The target is an ester cyclase from a Gammaproteobacteria bacterium: MSDEQNLQRVADFFQAMTDRNFDYIESFLAPDHQFFFPLSPVPLNRDAHIGMNREFGVSIPDVTWQIDDQFVAGDKVVTRGSISGTHQGDFQGVPASGNAMNVKYINIVQLRDGLNINEWDSLDTLSFMQQLGAVPPPR

The starting nanobody, numbered sequentially along its chain: QVQLVESGGGLVQAGGSLRLSCAASGFTLSSIFTYWYRQAPGKEREWVAAIFGSEAQTEYADSVKGRFTISRDNAKNTVYLQMNSLKPEDTAVYYCYVIRFEEYWGQGTQVTVSA

A model of the two together, with the target as the first chain:
């Protein structure tokens, strides 16, 4: 697939995450998909990543992925943006706080034949946990 | 306050089976990623199996795939590792592991597989 097609497919993926369009999310992730993020020492397989995204949307029903910058590098698409919403349900054992959340992220998707085979998230996990009320703010 | 306690280890002959348990207290496992690791004498600790979130999706290291099964009983707040077709190479201390704000490790349970 062309760079333009890869860029559009990843942009559509972030829009699908905001829109809760799991038909697109499920079709975009390759069967051998691996998801790497800071709070798991073992990557999530395809079904685990989809399940975590569903749980995230239950916990933060107004969740929005905003894209601030995006570009293609070889078979990878890099996205920089923010995740926002209101923490209204349990997430990963963190009880609902009612807090507004806005957390910056950098994401890399590696594509093969237009499918997401590997994905890396880097987000400010300390700020995320602090905003959810799971960790006290510094001093 | 937060505690993970493994049990179910022991001595077993090659080809045998064991079921390990990891009971949690101080928090609920039902939506949390839980992992089994093992450490053989003189080796680094290695990942064995994982159970992910409320949908209980699972993943295994290649060395145990098809022989080991991870599962969770939410009512008992316990994660299990069913180990079948055990080999001498599976001899290790087995640990359960959770990360949320901090890393939490159990004390470990010894599994010894004799030839």
């Amino acid at each position: 697939m062309s760079d333009e097609q890869n860029l559009q497919r990843v942009a559509d993926f972030f829009q699908a995450m905001t829109d809760r369009n799991f038909d697109y999310i499920e079709s975009f992730l390759a069967p051998d998909h691996q998801f790497f993020f800071p709070l798991s020492p073992v990557p999530l397989n395809r079904d685990a990543h989809i399940g975590m995204n569903r749980e995230f949307g239950v916990s933060i029903p107004d969740v929005t992925w905003q894209i601030d910058d995006q570009f293609v590098a070889g078979d990878k698409v890099v996205t920089r943006g923010s995740i926002s919403g209101t923490h209204q349900g349990d997430f990963q054992g963190v009880p609902a706080s009612g807090n507004a959340m806005n957390v910056k992220y950098i994401n890399i998707v590696q594509l093969r034949d237009g499918l997401n085979i590997n994905e890396w998230d880097s987000l400010d996990t300390l700020s995320f946990m602090q905003q959810l009320g799971a960790v006290p703010p510094p001093r | 306050q937060v505690q993970l306690v493994e049990s179910g280890g022991g001595l077993v002959q090659a080809g045998g089976s064991l079921r390990l348990s990891c009971a949690a207290s101080g928090f609920t496992l039902s939506s949390i990623f839980t992992y089994w690791y093992r450490q053989a004498p003189g080796k680094e600790r290695e990942w064995v199996a994982a159970i992910f979130g409320s949908e209980a999706q699972t993943e295994y290291a290649d060395s145990v795939k098809g022989r080991f099964t991870i599962s969770r009983d939410n009512a008992k707040n316990t994660v299990y590792l069913q180990m079948n077709s055990l080999k001498p190479e599976d001899t290790a201390v087995y640990y359960c592991y959770v990360i949320r704000f901090e890393e939490y490790w159990g004390q470990g349970t010894q599994v010894t597989v004799s030839a």

Every structure here is modeled, so each binding effect is a prediction rather than a measurement.

## Candidate 1

With I32V and S54E, the binder may well bind far less avidly. In CDR1, Ile32 rests against target Gln92 and Gly93; in CDR2, Ser54 hydrogen-bonds to target Glu55. Valine shortens the first and glutamate pairs acid with acid, but the variant has no reliable pose to show which matters.

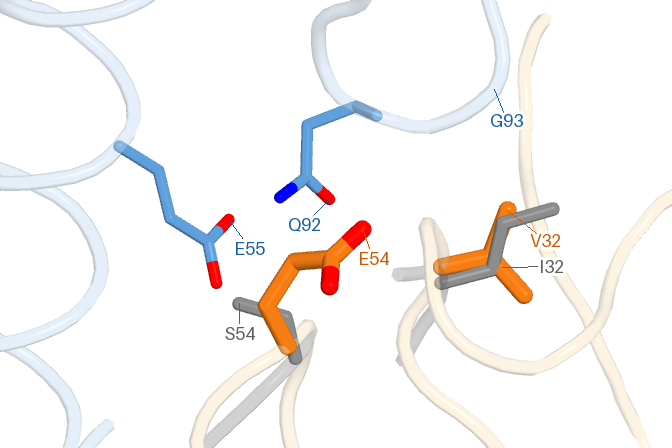
I32V and S54E near target Glu55, Gln92 and Gly93, with old side chains gray, new ones orange and target residues blue. The close-ups each come from a single predicted structure, whose polar contacts are dashed; only those that persist from model to model count as bonds in the text.

## Candidate 2

Honestly, the Y97V/F101L mutant looks like a large step backward in the prediction. In CDR3, Tyr97 leans on target Pro41, and Phe101 on target Met129, Ala134 and Val135. The smaller replacements may reach less far, though no dependable complex emerges to check.

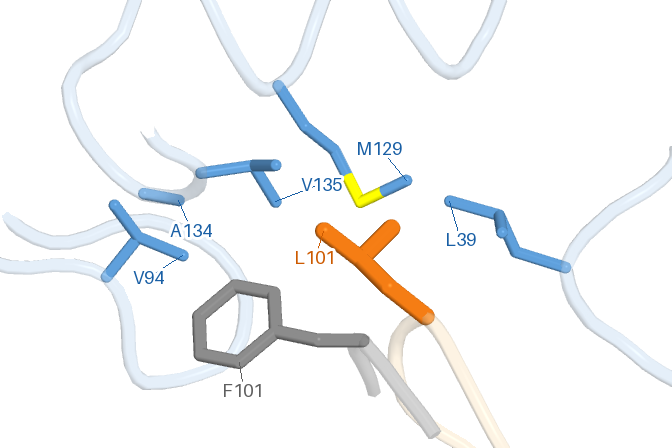
F101L, overlaid on the earlier pose, near target Met129, Ala134 and Val135.

## Candidate 3

In this model, S31D and F33K leave the binder much worse at binding, with its placement uncertain. In CDR1, Ser31 hydrogen-bonds to target Asp90, Gln92 and Gly93, while Phe33 nestles among target Phe37, Ser40, Leu44, Met52 and Gln92. Aspartate could repel Asp90, and lysine would bring charge into largely greasy surroundings.

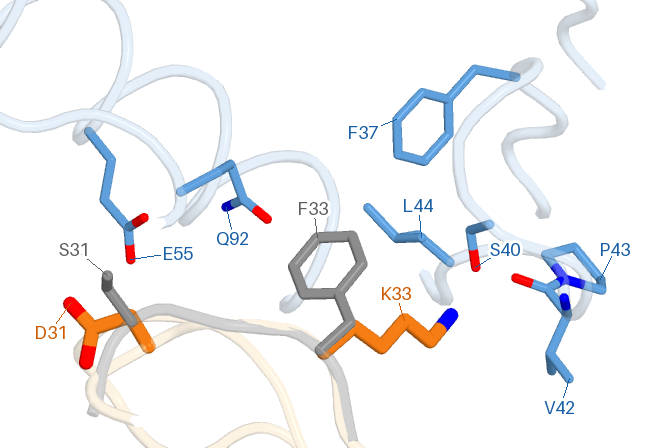
F33K and S31D, overlaid on the earlier pose, near target Phe37, Leu44 and Gln92.

## Candidate 4

The predicted outcome of F52D, Y97M and F101L is a large loss. CDR2's Phe52 covers target Leu44 and Ala48, nonpolar partners that offer aspartate little. The rings at binder positions 97 and 101 also go, and without a trustworthy pose I cannot apportion the damage.

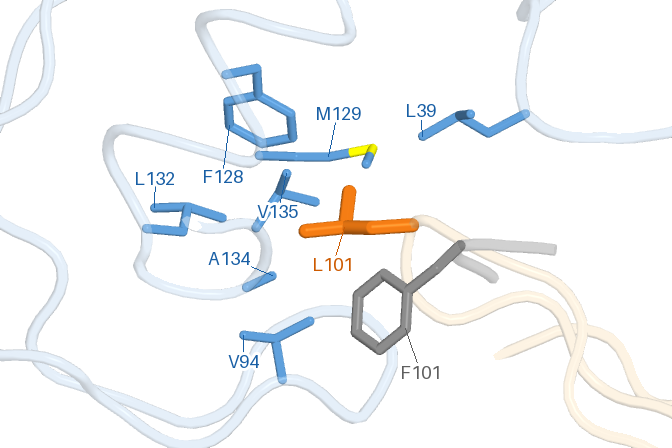
F101L near target Met129, Leu132, Ala134 and Val135.

## Candidate 5

Relative to the running best, F33Y, Y35F and F101Y make a much poorer predicted binder, with no settled docking. CDR1's Tyr35 lies over target Pro41 and Val42 and hydrogen-bonds to target Ser40. Phenylalanine lacks the hydroxyl for that bond, while both new tyrosines add one to mostly nonpolar contacts; either change could cost.

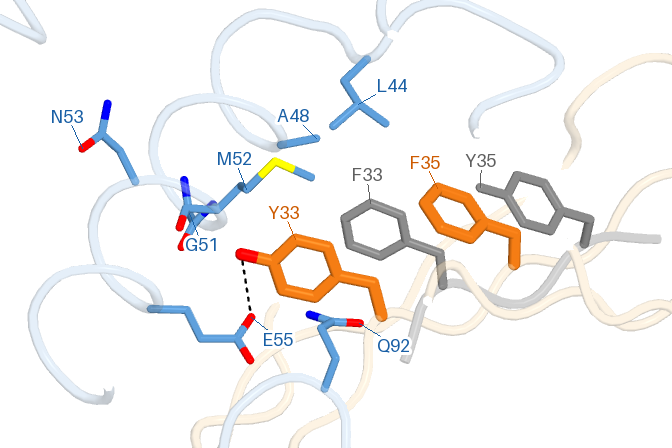
F33Y and Y35F near target Leu44, Met52 and Gln92.

## Candidate 6

The S31N/Y35W/S54R combination probably binds far worse than the running best. Two small hydrogen-bonding serines grow, and tryptophan removes the hydroxyl facing target Ser40. Arginine might seem a natural partner for target Glu55, but the model cannot place this binder convincingly.

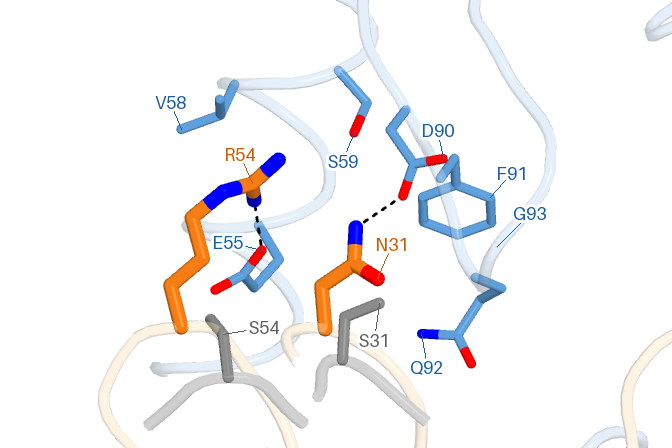
S31N and S54R near target Glu55, Asp90 and Gln92.

## Candidate 7

With S31Y, F33T and S54K, the binder may well hold the target much more weakly. Tyrosine could crowd the target's Asp90–Gly93 loop, threonine offers Leu44 and Met52 little surface, and lysine replaces the serine bonded to target Glu55. These remain guesses, since the pose is unresolved.

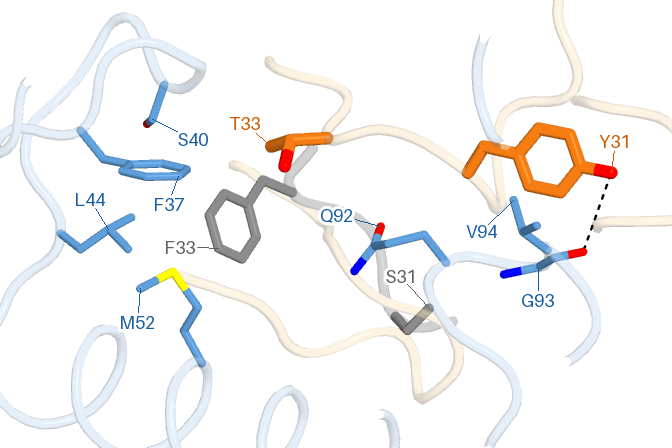
F33T and S31Y near target Leu44, Met52, Gln92 and Gly93.

## Candidate 8

The modeled F52E/E55R mutant looks like a big step backward and finds no convincing orientation. The binder's Glu55, in CDR2, forms a salt bridge with target Arg54, so arginine would turn attraction into repulsion. Meanwhile, an acid replaces the ring covering target Leu44 and Ala48.

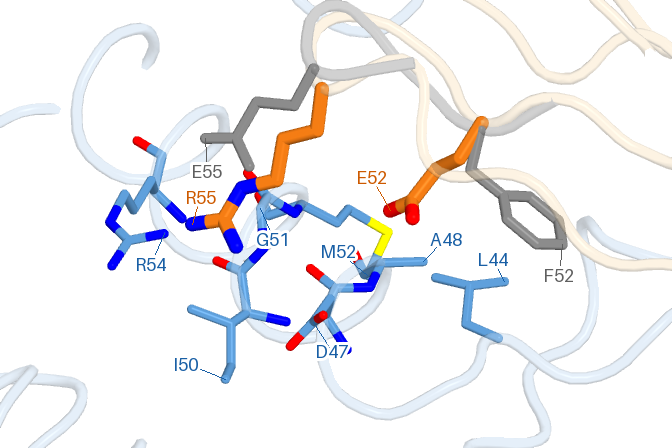
F52E and E55R, overlaid on the earlier pose, near target Leu44, Ala48 and Arg54.

## Candidate 9

In this model, Y35F, S54L and R100L leave the binder worse at binding. The first two remove hydroxyls serving target Ser40 and Glu55. CDR3's Arg100 only grazes target Leu39, Gln92, Gly93, Val94 and Met129; leucine might suit that neighborhood, but the pose is too uncertain to tell.

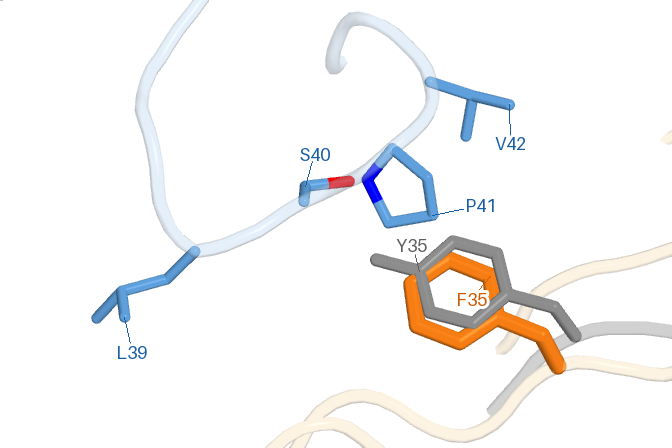
Y35F near target Ser40, Pro41 and Val42.

## Candidate 10

For target engagement, F52Y, Q57M and F101P bring a large predicted loss. Tyrosine adds a hydroxyl near target Leu44, methionine replaces CDR2's Gln57 against target Asp47 and Ala48, and proline constrains CDR3. With no credible complex, the cause stays open.

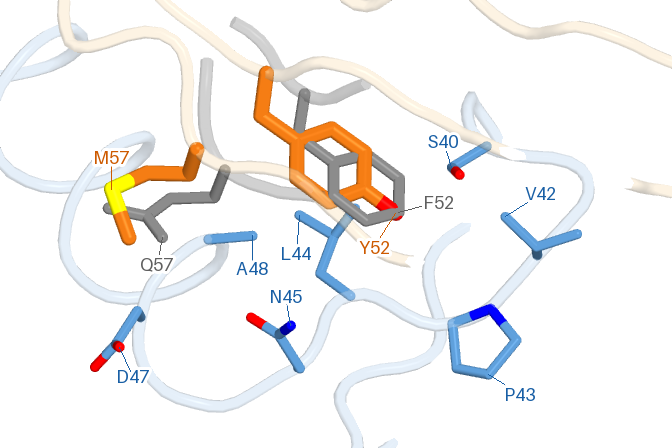
F52Y and Q57M near target Leu44, Asp47 and Ala48.

## Candidate 11

F33I, T58H and E59Y give a predicted binder roughly equivalent to the running best, in a shifted pose. Ile33 retains only target Gln92, now with a backbone hydrogen bond. In CDR2, His58 loses threonine's backbone bond to target Asn45, while Tyr59 reaches target Asp47, Ala48 and Gly51, which glutamate did not. The binder's Tyr35 disengages, its Tyr37 takes over target Ser40, and its Ser31 gains backbone bonds. Gains and losses apparently cancel.

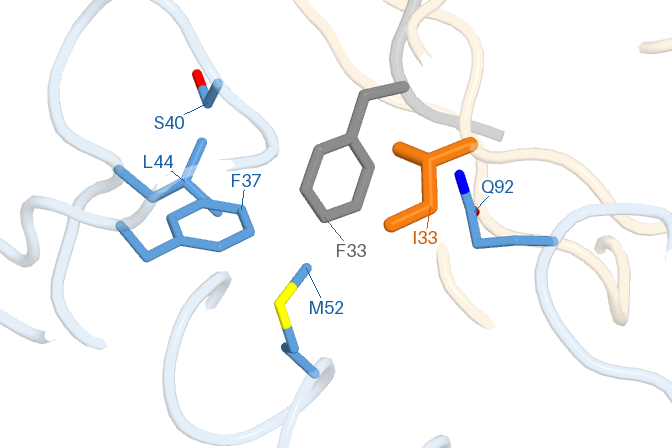
F33I near target Phe37, Leu44, Met52 and Gln92.

## Candidate 12

The G53T/F101S pair probably binds about the same as the running best. CDR2's Thr53, like glycine, only brushes target Glu55, and Ser101 largely vacates the target's Met129 patch. The pose shifts, loosening the binder's Phe33 and Tyr35 but bringing its Trp47 onto target Pro41 and its Phe52 onto target Val42. Phe101 seems dispensable, at least with this compensation.

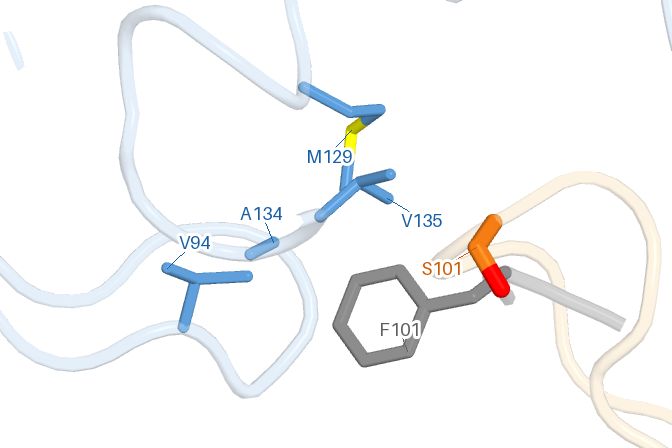
F101S near target Met129, Ala134 and Val135.

## Candidate 13

With F52R, E59D and F101H, the binder may well bind far less avidly, and its position becomes indeterminate. Aspartate shortens a side chain that scarcely reaches target Asn45, and histidine makes position 101 more polar. I suspect arginine against target Leu44 and Ala48, since every candidate replacing Phe52 has fared badly, though never with that substitution alone.

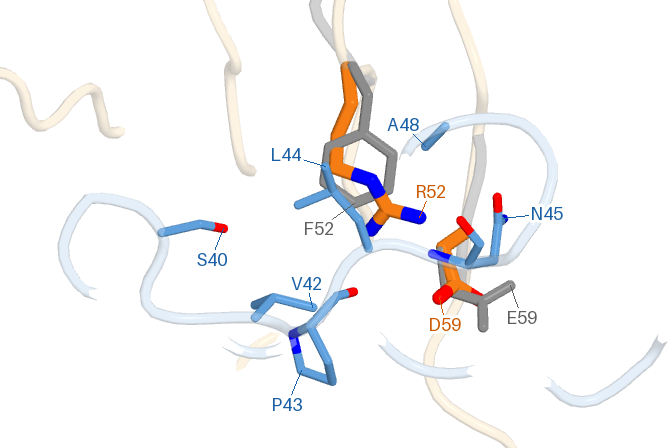
F52R and E59D, overlaid on the earlier pose, near target Leu44, Asn45 and Ala48.

## Candidate 14

Honestly, the S54E/I99V/F101P mutant looks like a wash in the model. Glu54 gives up serine's bonds to target Glu55, CDR3's Val99 stays marginal beside target Leu39, and Pro101 keeps only target Ala134. The binder's Gln57 gains a bond to the backbone of target Asp47. So S54E and F101P can be tolerated, and neither can simply be blamed for the earlier losses.

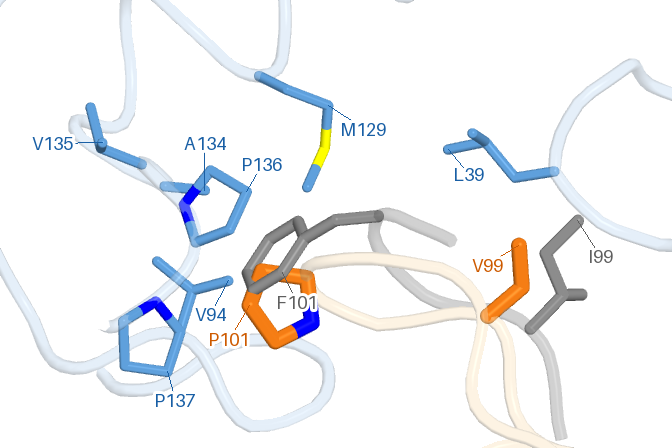
F101P and I99V near target Leu39, Met129 and Ala134.

## Candidate 15

In this model, Q57Y and F101G leave the binder better at binding, and both carry forward into a new running best. Tyr57 meets target Asp47 and Ala48 as glutamine did, perhaps with a broader face, while Gly101 mostly withdraws from the Met129 patch. The binder's Phe33 trades target Ser40 for a backbone bond to Gln92, and its Thr58 releases target Asn45. These contacts do not clearly explain the gain.

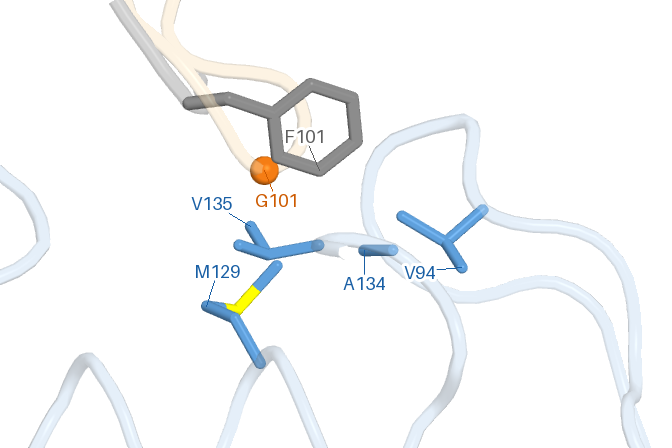
F101G near target Met129, Ala134 and Val135.

## Candidate 16

The computed outcome of Y35R, F52D and Y57R is a large loss against the new running best. Three rings covering target Pro41, Val42, Leu44 and Ala48 all become charged. No stable placement emerges, plausibly because this nonpolar stretch cannot repay the cost of stripping water from charges.

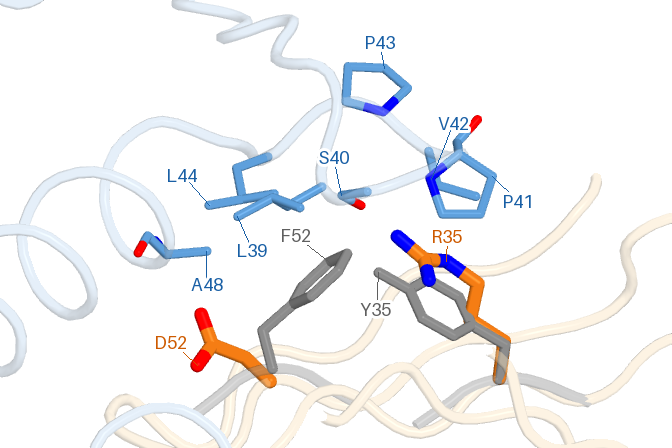
Y35R and F52D, overlaid on the earlier pose, near target Pro41, Val42, Leu44 and Ala48.

## Candidate 17

Relative to the running best, I32R, R100F and E102G make a better predicted binder, and all are kept. Arg100 had been bonding to the backbone of target Gly93; Phe100 instead settles among target Leu39, Phe91, Gln92, Val94, Phe128 and Met129. Arg32 gives up isoleucine's contact with Gly93 but bonds to the Gln92 backbone. CDR3's Gly102 skims target Met129 and Val135, where glutamate made no lasting contact. Filling the hydrophobic pocket is my likeliest explanation, although no variant isolates it.

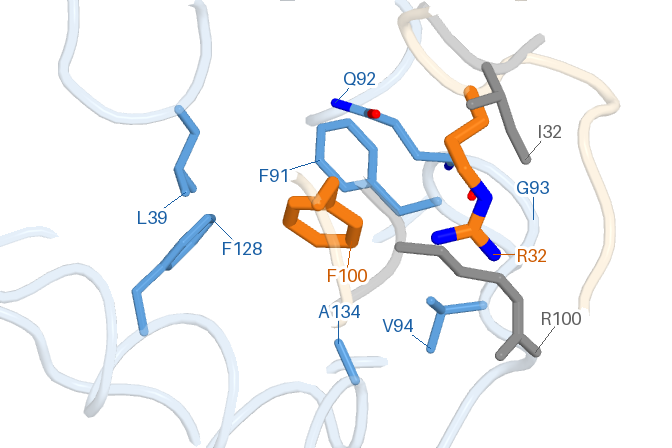
R100F and I32R near target Leu39, Phe91, Gln92, Val94 and Phe128.

## What this target wants

The best design overall is candidate 17, carrying I32R, Q57Y, R100F, F101G and E102G. It has a confidently modeled interface and is predicted to bind far better than the start.

Its sequence: QVQLVESGGGLVQAGGSLRLSCAASGFTLSSRFTYWYRQAPGKEREWVAAIFGSEAYTEYADSVKGRFTISRDNAKNTVYLQMNSLKPEDTAVYYCYVIFGGEYWGQGTQVTVSA

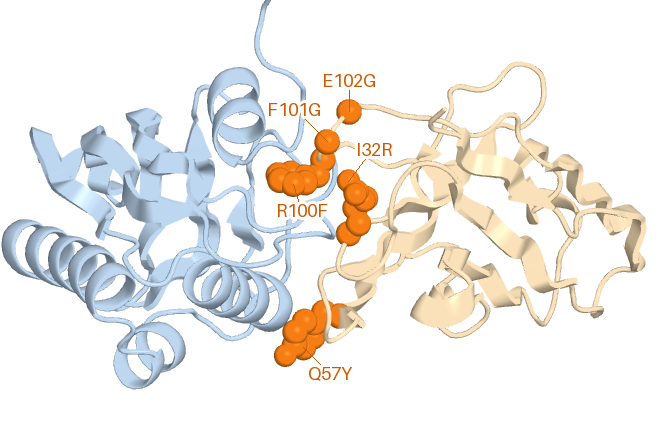
The final complex, with the target pale blue, the binder pale orange and side chains that differ from the start as orange spheres.

The predictions favor aromatic binder residues over the target's nonpolar surfaces: Phe33 against Phe37, Leu44 and Met52; Tyr35, Trp47 and Tyr97 along Pro41 and Val42; Phe52 and Tyr57 around Ala48; and Phe100 in the pocket lined by Leu39, Phe91 and Phe128. Binder positions 101 and 102 can be as small as glycine.

Hydrogen bonds complete the modeled interface. The binder's Ser30, Ser31 and Arg32 engage the target's Gln92–Gly93 backbone, its Tyr35 reaches target Ser40, and its Thr58 and Glu59 hold target Asn45. Its Ser54 pairs with target Glu55, though that bond appears expendable.

The predictions discourage charge at binder positions 33, 35 and 52, enlarging Ser31, reversing the binder's Glu55, and removing Tyr35's hydroxyl or Tyr97's ring. Each warning comes from combined substitutions, so it is an inference about the individual position.